# Tuning an antibody against a RelE/ParE family toxin

The target is a RelE/ParE family toxin from a type II toxin-antitoxin system in Lewinellaceae. Its binding site is mostly helical, with a strand along one edge, and mixes hydrophobic side chains with charged ones.

Target sequence: MVGQPFRVSFSRKFRDRLKEIYDYTRRSASPAVATKVLNGIREEAQKLEKLPSSRPIYPGSEPLESEVRYTSVWSYKIIFEVIPSQMLVRILTIRHDAEDPETVLGDLE

Starting antibody Fv: VH: QVQLVQSGAEVKKPGSSVKVSCKASGYFSIMIPLHWVRQAPGQGLEWIGYIFQFFGIIEYNQNFKDKATITADESTNTAYMELSSLRSEDTAFYFCARGEGKLDYWGQGTTVTVSS VL: DIQLTQSPSSLSASVGDRVTMSCKSSQSLRDSSGGIVFLAWYQQKPGKAPKLLIYWGSKLQSGVPSRFSGSGSGTDFTLTISSLQPEDIATYYCHQPYSHLTFGGGTKLEIK

Modelled complex:
């Protein structure tokens, strides 16, 4: 375990939300923009293999019994749970900065 | 460095099926489409279809819709292409390739020979 | 589907020559955002998988010699080898990943 990165897993919610973002961006902008957005999100998620607990606590998640944090890429927040005992980051969802924080917190339950 | 390693050569009889595997070396590769491409001996490249495993999307070239079935196993980071009802004209090299907007990583190829 | 037509089908040249080959698309491959052209060039040697040379019309893939270059605007594309080397014997394919992925028929390059 010493010197090994965290394993990253993806929730169904994250995959569904990312697909919605990808599909919308392809239609509203272009295939090239959608590809850039997807690649940026993938690259940011991959960084969570290292030092995931250095990222900020997701605001309003403190009542949850788990360590919920976020990292940002452009106008998106990737919201994830850190499970240190398993050396695991579980990516829970992704939100656009304009979305209602209370709706996002409900999705984490 | 991503590597794509394919299963070995196959010799099959007409009417049978074959399943070719393509194992990727990086877990985050599931967020990048994986394509299957064939090349008959002495011929050009022909796109069969792709799987965007992260989103559960599979799309086929219309010419292969009744011939090929693409699947994947996320736990082993392995994609599969099954060819059914094999005929002699299915004799070809079959490649997996990965990328979006470009195909920057290719498997070594799998020879499928269909002969009686 | 978008058709890609490559010419010539075969080409013979001497070491040190400047070599050009053409790929023409039945539809524009320019992204609606205006900056990216969805065309790639591949080199394939006998018995080997294709190798990416050029993507987005003109971007050189990492590790590819600078003698290779791509140009073109929307439907007419050119791959150029500025000074042909013996190891450049191969078949070259253009490829569009924009809509229902297609490949050109190839240009076979031989050394005199």
């Amino acid at each position: 375990m010493v010197g090994q990165p965290f394993r990253v897993s993806f929730s169904r919610k994250f995959r569904d939300r990312l697909k919605e973002i990808y599909d919308y961006t392809r239609r509203s902008a272009s295939p090239a923009v959608a590809t850039k957005v997807l690649n940026g999100i993938r690259e940011e998620a991959q960084k969570l293999e290292k030092l995931p607990s250095s990222r900020p606590i997701y605001p309003g998640s403190e009542p949850l019994e788990s360590e919920v944090r976020y990292t940002s890429v452009w106008s998106y927040k990737i919201i994830f749970e850190v499970i240190p005992s398993q050396m695991l980051v579980r990516i829970l969802t992704i939100r656009h900065d304009a979305e209602d924080p209370e709706t996002v917190l409900g999705d984490l339950e | 460095q991503v590597q794509l390693v394919q299963s070995g050569a196959e010799v099959k009889k007409p009417g049978s099926s074959v399943k070719v595997s393509c194992k990727a070396s990086g877990y985050f590769s599931i967020m990048i489409p994986l394509h299957w491409v064939r090349q008959a001996p002495g011929q050009g490249l022909e796109w069969i279809g792709y799987i965007f495993q992260f989103f559960g999307i599979i799309e086929y070239n219309q010419n292969f819709k009744d011939k090929a079935t693409i699947t994947a196993d996320e736990s082993t980071n392995t994609a599969y292409m099954e060819l059914s009802s094999l005929r002699s004209e299915d004799t070809a090299f079959y490649f997996c390739a990965r990328g979006e907007g470009k195909l920057d990583y290719w498997g070594q190829g799998t020879t499928v020979t269909v002969s009686s | 589907d978008i058709q890609l037509t490559q010419s010539p089908s075969s080409l013979s040249a001497s070491v040190g020559d400047r070599v050009t080959m053409s790929c023409k698309s039945s539809q524009s491959l320019r992204d609606s955002s205006g900056g990216i052209v969805f065309l790639a060039w591949y080199q394939q040697k006998p018995g080997k998988a294709p190798k990416l040379l050029i993507y987005w019309g003109s971007k050189l893939q990492s590790g590819v010699p600078s003698r290779f270059s791509g140009s073109g605007s929307g439907t007419d594309f050119t791959l150029t080898i500025s000074s042909l080397q013996p190891e450049d014997i191969a078949t070259y394919y253009c490829h569009q990943p924009y809509s229902h992925l297609t490949f050109g028929g190839g240009t076979k390059l031989e050394i005199k």

All structures and outcomes here are computed rather than measured, so real binding may differ. Binder residues are marked HC (heavy chain) or LC (light chain), and unmarked residues belong to the toxin. Numbering runs sequentially along each chain. Each variant is built on, and compared with, the parent sequence, meaning the best design so far.

## HC Y27D, F28L, F52M and F55L

Four aromatic residues change together. HC Tyr27 touches the toxin's Phe10, and HC Phe28 lies against Val8, Phe10, Ala45, Gln46 and Glu49. HC Phe52 and HC Phe55 share Tyr22 and Leu38, with the latter also reaching Leu18 and Lys19. When it comes to these replacements, predicted binding gets worse.

The pose shifts. HC Met52 and HC Leu55 keep the old partners, but HC Asp27 loses its hold and HC Leu28 only grazes Gln46. The lost packing around Phe10 is the likeliest cost.

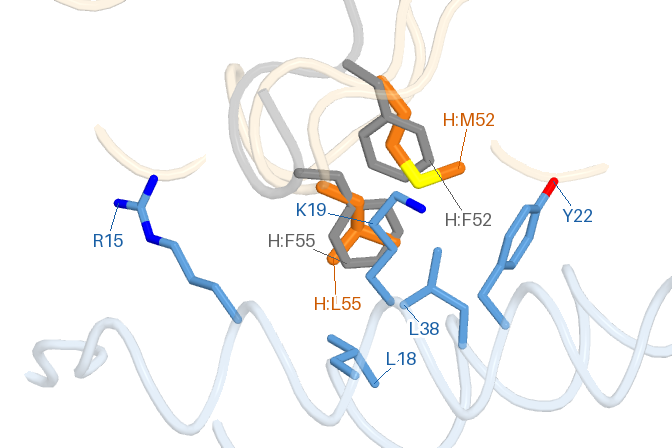
HC F55L and F52M near toxin Leu18, Lys19, Tyr22 and Leu38, with old side chains gray, new ones orange and target residues blue. Only one of the repeated predictions is pictured each time, with dashes for its possible hydrogen bonds; the text follows the consensus of the predictions, so the two can differ.

## HC F55I and G56D, LC D31E and S99I

HC Phe55 covers Leu18, Lys19, Tyr22 and Leu38, while LC Asp31 hydrogen-bonds to Ser30 and touches Ala32. HC Gly56 and LC Ser99 have no lasting contacts. After these replacements, the binder is predicted to hold the toxin more tightly than the parent sequence does.

HC Ile55 keeps all but Leu38, HC Asp56 brushes Lys19, LC Glu31 meets Val33 instead, and LC Ile99 stays off the target. Elsewhere, HC Tyr50 gains a hydrogen bond to Tyr22 and HC Glu59 a salt bridge to Arg26, although HC Glu100 loses its hydrogen bonds to Tyr22 and Thr35. CDR-H2 may sit better, but no single replacement can be credited. All four carry forward.

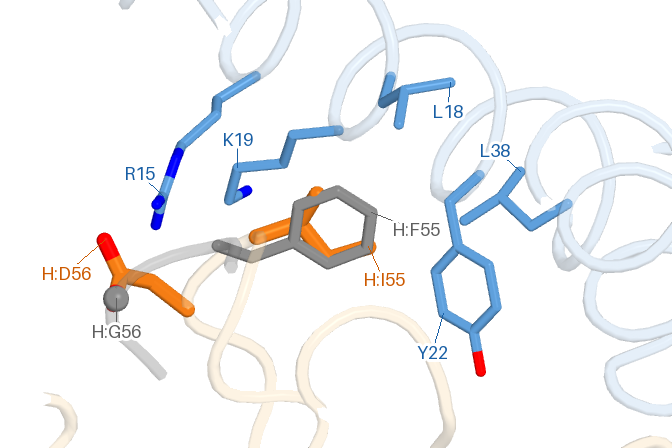
HC F55I and G56D beside toxin Leu18, Lys19, Tyr22 and Leu38.

## LC S33E

LC Ser33, in CDR-L1, makes no stable contact with the toxin. If it becomes glutamate, the binder is expected to bind about equally well.

The glutamate finds no partner either, which probably explains why the added charge matters so little. Serine stays.

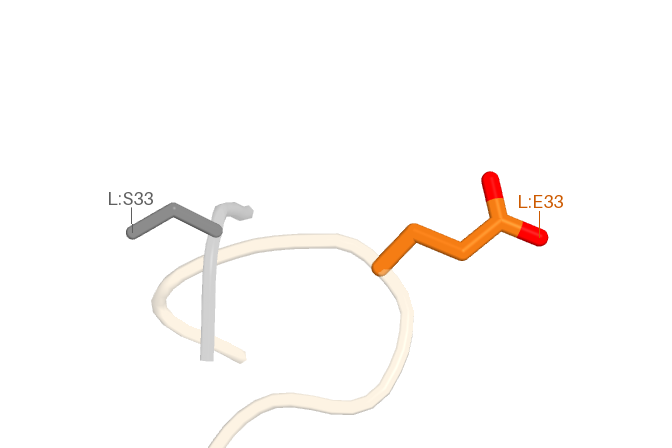
LC S33E, with the old binder laid onto the new pose and no toxin residue near enough to draw.

## HC I55Y

HC Ile55 rests against Leu18, Lys19 and Tyr22. What tyrosine produces here is far weaker predicted binding.

The variant cannot be placed reliably on the toxin, so there are no new contacts to read. Phenylalanine fits here in the starting design, so a ring alone is an unlikely explanation. The extra hydroxyl, or the changed surroundings, may be at fault.

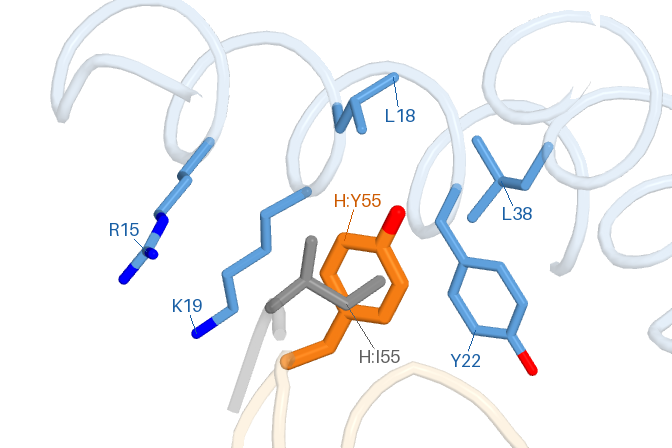
HC I55Y with toxin Leu18, Lys19 and Tyr22.

## HC F28T, M31Y, Y50L and F54D

HC Phe28, HC Met31 and HC Phe54 surround the toxin's Phe10, the last two also touching Phe14, and HC Tyr50 hydrogen-bonds to Tyr22. Modelled binding after these replacements deteriorates sharply.

No trustworthy pose emerges. Removing rings and putting a charge against a hydrophobic patch are plausible causes, though their effects cannot be separated here.

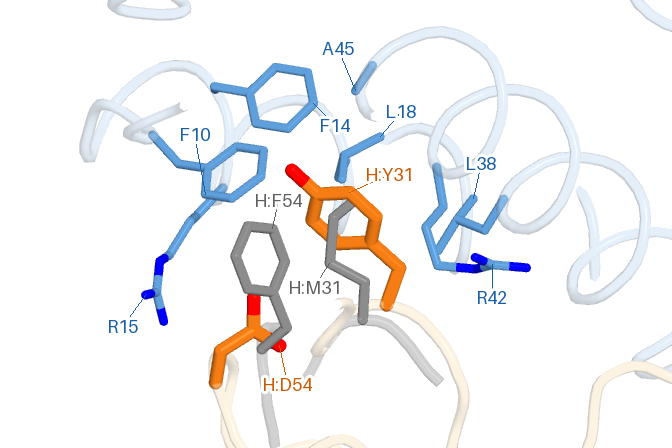
HC M31Y and F54D laid onto the earlier design's pose, near toxin Phe10, Phe14, Arg15, Leu18 and Arg42.

## HC I32W, Y50F, F52S and F54N

HC Ile32 touches Arg42, HC Tyr50 bonds to Tyr22, and HC Phe52 lies against Tyr22 and Leu38. HC Phe54 nestles among Phe10, Phe14, Arg15 and Leu18. With this set, predicted binding gets much worse.

In a shifted pose, HC Trp32 reaches Asn39, Arg42 and Glu43. However, HC Phe50 loses contact, HC Ser52 only skims Arg42, and HC Asn54 retains just Leu18. Small polar side chains probably cannot replace the hydrophobic surface that CDR-H2 supplies.

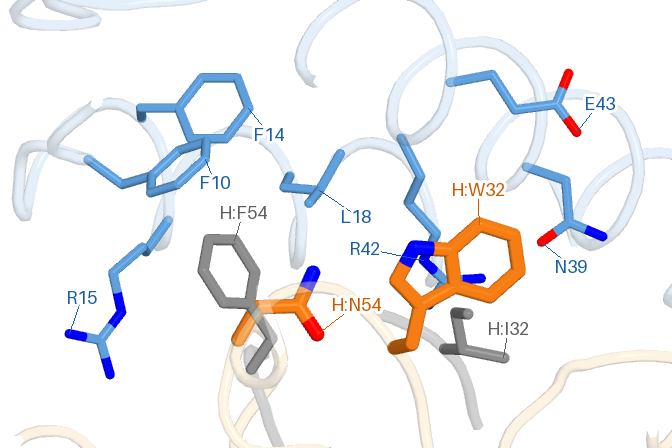
HC F54N and I32W with toxin Phe10, Leu18, Asn39, Arg42 and Glu43.

## HC F28S

In the parent sequence, HC Phe28 spans Val8 and Phe10 on the strand and Gln46 and Glu49 on a helix. After F28S, the binder is predicted to hold on far more loosely.

Serine makes no lasting contact, and neighbouring HC Tyr27 loses both its packing and its hydrogen bond with Val8. New bonds from the binder's backbone to Arg15 and Arg42 do not compensate. This lone replacement suggests that the ring anchors CDR-H1.

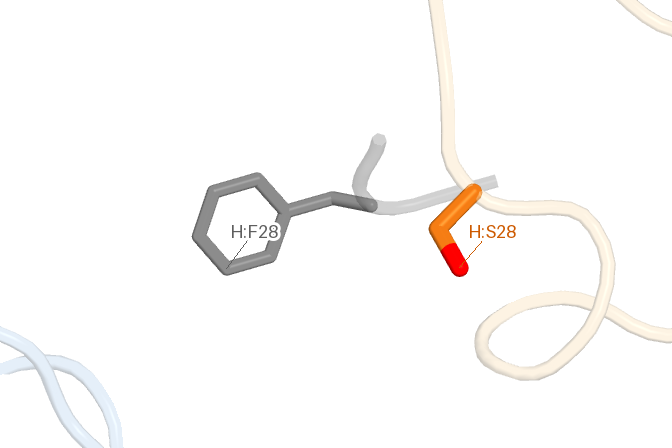
HC F28S, with the old binder overlaid on the new pose and no toxin residue within drawing range.

## HC M31F, F52I, F54I and E100R

HC Met31 and HC Phe54 share Phe10 and Phe14, and HC Phe52 touches Tyr22 and Leu38. HC Glu100 contacts Thr35 and Asn39 and forms a salt bridge with Arg42. If all four are replaced, the binder is expected to bind about as well as before.

HC Phe31 adds Leu18, HC Ile52 keeps the same partners, and HC Ile54 gives up Phe14. HC Arg100 trades the salt bridge for a like charge near Arg42. Gains and losses may cancel, and the set is not kept.

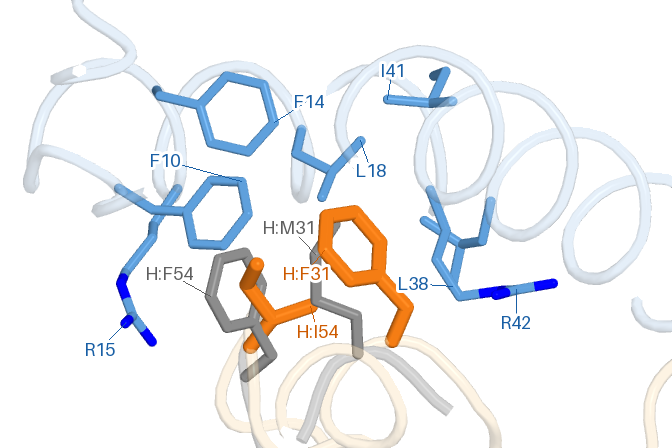
HC M31F and F54I among toxin Phe10, Phe14, Arg15, Leu18 and Arg42.

## HC F54W, D56E and G101S, LC S33H

HC Phe54 sits against Phe10, Phe14, Arg15 and Leu18. HC Asp56 brushes Lys19, HC Gly101 brushes Thr35, and LC Ser33 is free. What these replacements produce is much weaker predicted binding.

HC Trp54 keeps the old partners and adds Arg42, HC Glu56 forms a salt bridge with Arg12, and neither HC Ser101 nor LC His33 engages the toxin. These contacts do not explain the drop, though the larger ring could strain the fit.

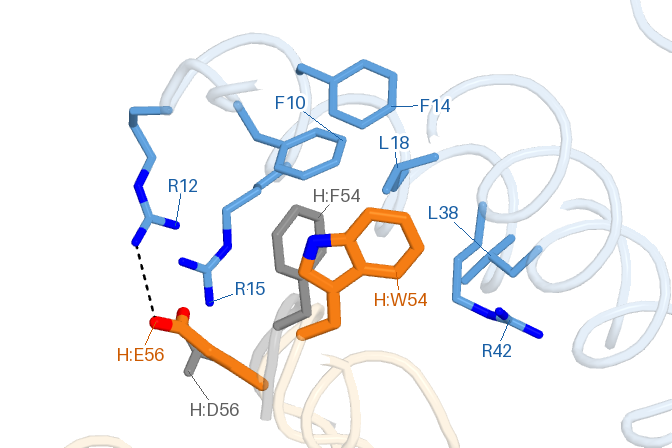
HC F54W and D56E near toxin Phe10, Arg12, Phe14, Arg15 and Arg42.

## HC E100H

HC Glu100, in CDR-H3, touches Thr35 and Asn39 and pairs with Arg42. Computed binding after the change to histidine remains comparable.

Histidine lies against Tyr22, Thr35 and Leu38 and hydrogen-bonds to Asn39. The salt bridge disappears, as does the bond from HC Tyr50 to Tyr22, so this looks like an even trade. Glutamate stays.

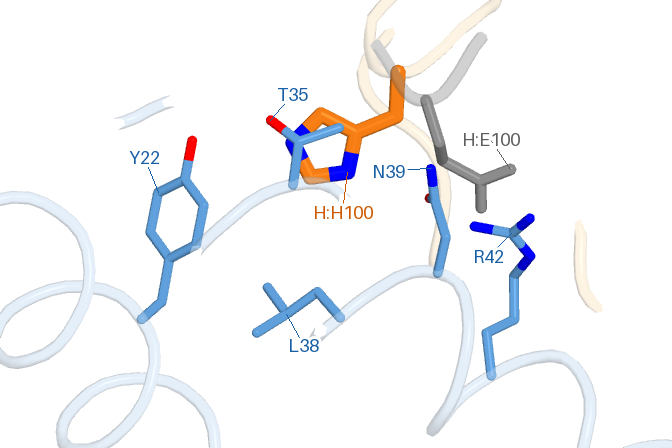
HC E100H with toxin Tyr22, Thr35, Leu38, Asn39 and Arg42.

## HC F54Y

This replacement adds only a hydroxyl to the ring lying among Phe10, Phe14, Arg15 and Leu18. When it comes to F54Y, predicted binding gets far worse.

Tyrosine keeps Arg15 and Leu18 but loses Phe10 and Phe14, and HC Phe28 slips off Val8 and Glu49. Burying a hydroxyl without a partner is costly, which may push the ring out of this hydrophobic patch.

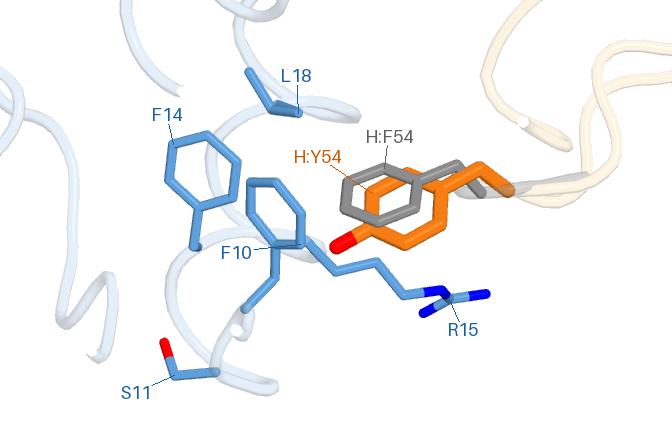
HC F54Y beside toxin Phe10, Phe14, Arg15 and Leu18.

## HC M31F and G101N, LC S33L and L101S

HC Met31 touches Phe10, Phe14 and Arg42, HC Gly101 skims Thr35, and neither LC residue has a steady toxin partner. After these replacements, the modelled grip is far looser than that of the parent sequence.

HC Phe31 adds Leu18, HC Asn101 and LC Leu33 make only glancing contacts, and LC Ser101 makes none. Some packing against Val8, Lys19 and Tyr22 is lost elsewhere. The changes in CDR-H3 and CDR-L3 might disturb loop shape, but the cause is not isolated.

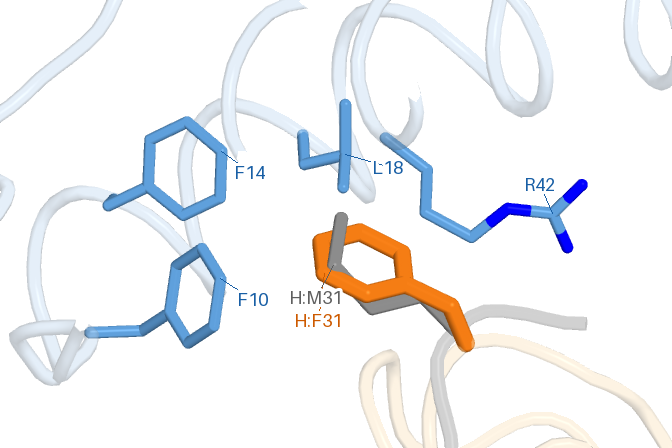
HC M31F with toxin Phe10, Phe14, Leu18 and Arg42.

## LC E31R

LC Glu31 leans on Val33. If its charge is reversed with arginine, the binder is expected to bind worse.

Arginine loses that contact and finds no other. A positive charge may also be less welcome at a site rich in lysine and arginine.

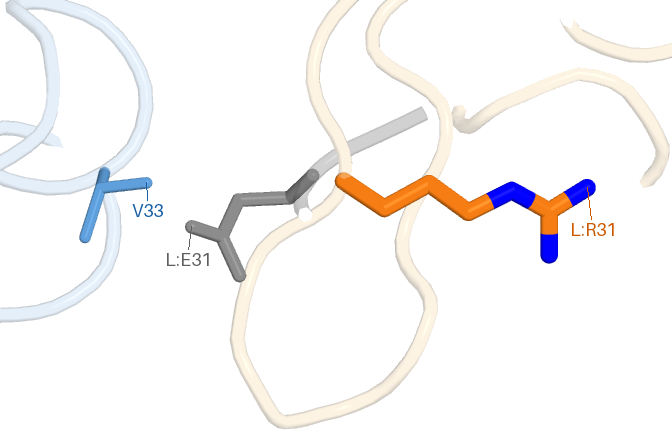
LC E31R next to toxin Val33.

## HC F52I

HC Phe52 lies against Tyr22 and Leu38. What isoleucine produces on its own is tighter predicted binding.

Its partners are unchanged, so contacts alone do not explain the gain. A compact, branched side chain may fit between them more comfortably than a ring. The earlier neutral set containing F52I may have masked this benefit. The replacement carries forward.

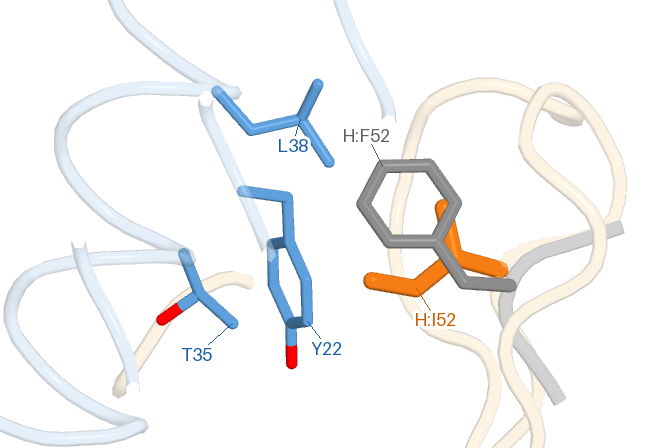
HC F52I with toxin Tyr22, Thr35 and Leu38.

## HC M31F

In the updated parent sequence, HC Met31 touches Phe10 and Arg42. Predicted binding after M31F remains comparable.

Phenylalanine also reaches Phe14 and Leu18, yet the broader contact brings no clear advantage, perhaps because methionine already covers enough of the patch. Methionine stays.

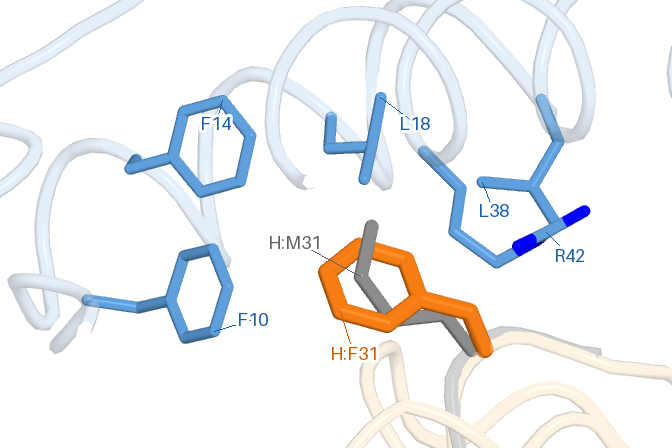
HC M31F among toxin Phe10, Phe14, Leu18, Leu38 and Arg42.

## The resulting design

The best design overall carries HC F52I, F55I and G56D with LC D31E and S99I. Its modelled interface is confident, and it is predicted to bind better than the starting antibody.

Final sequence: VH: QVQLVQSGAEVKKPGSSVKVSCKASGYFSIMIPLHWVRQAPGQGLEWIGYIIQFIDIIEYNQNFKDKATITADESTNTAYMELSSLRSEDTAFYFCARGEGKLDYWGQGTTVTVSS VL: DIQLTQSPSSLSASVGDRVTMSCKSSQSLRESSGGIVFLAWYQQKPGKAPKLLIYWGSKLQSGVPSRFSGSGSGTDFTLTISSLQPEDIATYYCHQPYIHLTFGGGTKLEIK

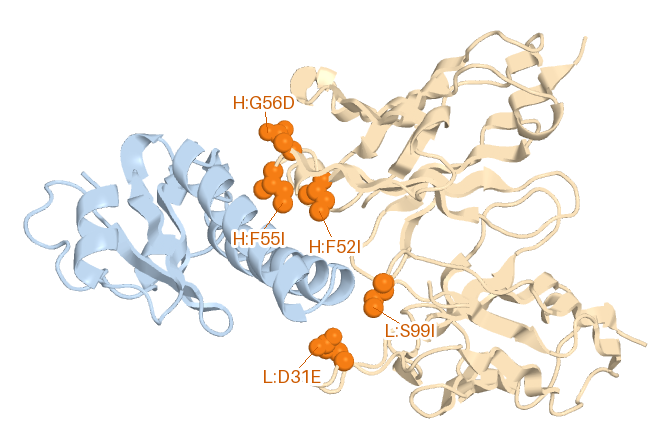
The whole final complex, with the toxin pale blue, the binder pale orange and side chains that differ from the start as orange spheres.

## What this toxin wants from a binder

The predictions favor hydrophobic heavy-chain contacts, above all phenylalanine at HC 28, against Val8 and Phe10, and at HC 54, against Phe10, Phe14 and Leu18. Around Tyr22 they favor isoleucine at HC 52 and HC 55, though only the gain at HC 52 is isolated.

Acidic residues border this core: HC Glu59 pairs with Arg26, HC Glu74 with Arg15 and HC Glu100 with Arg42. The first two are untested, while the last can give way to histidine. There is also latitude for phenylalanine at HC 31 and glutamate at LC 33.

The predictions argue against serine at HC 28, tyrosine at HC 54 or HC 55, and arginine at LC 31. Aspartate, asparagine and tryptophan at HC 54 are suspect too, although they appear only alongside other replacements. Overall, nonpolar side chains that fit seem to matter more than extra contacts.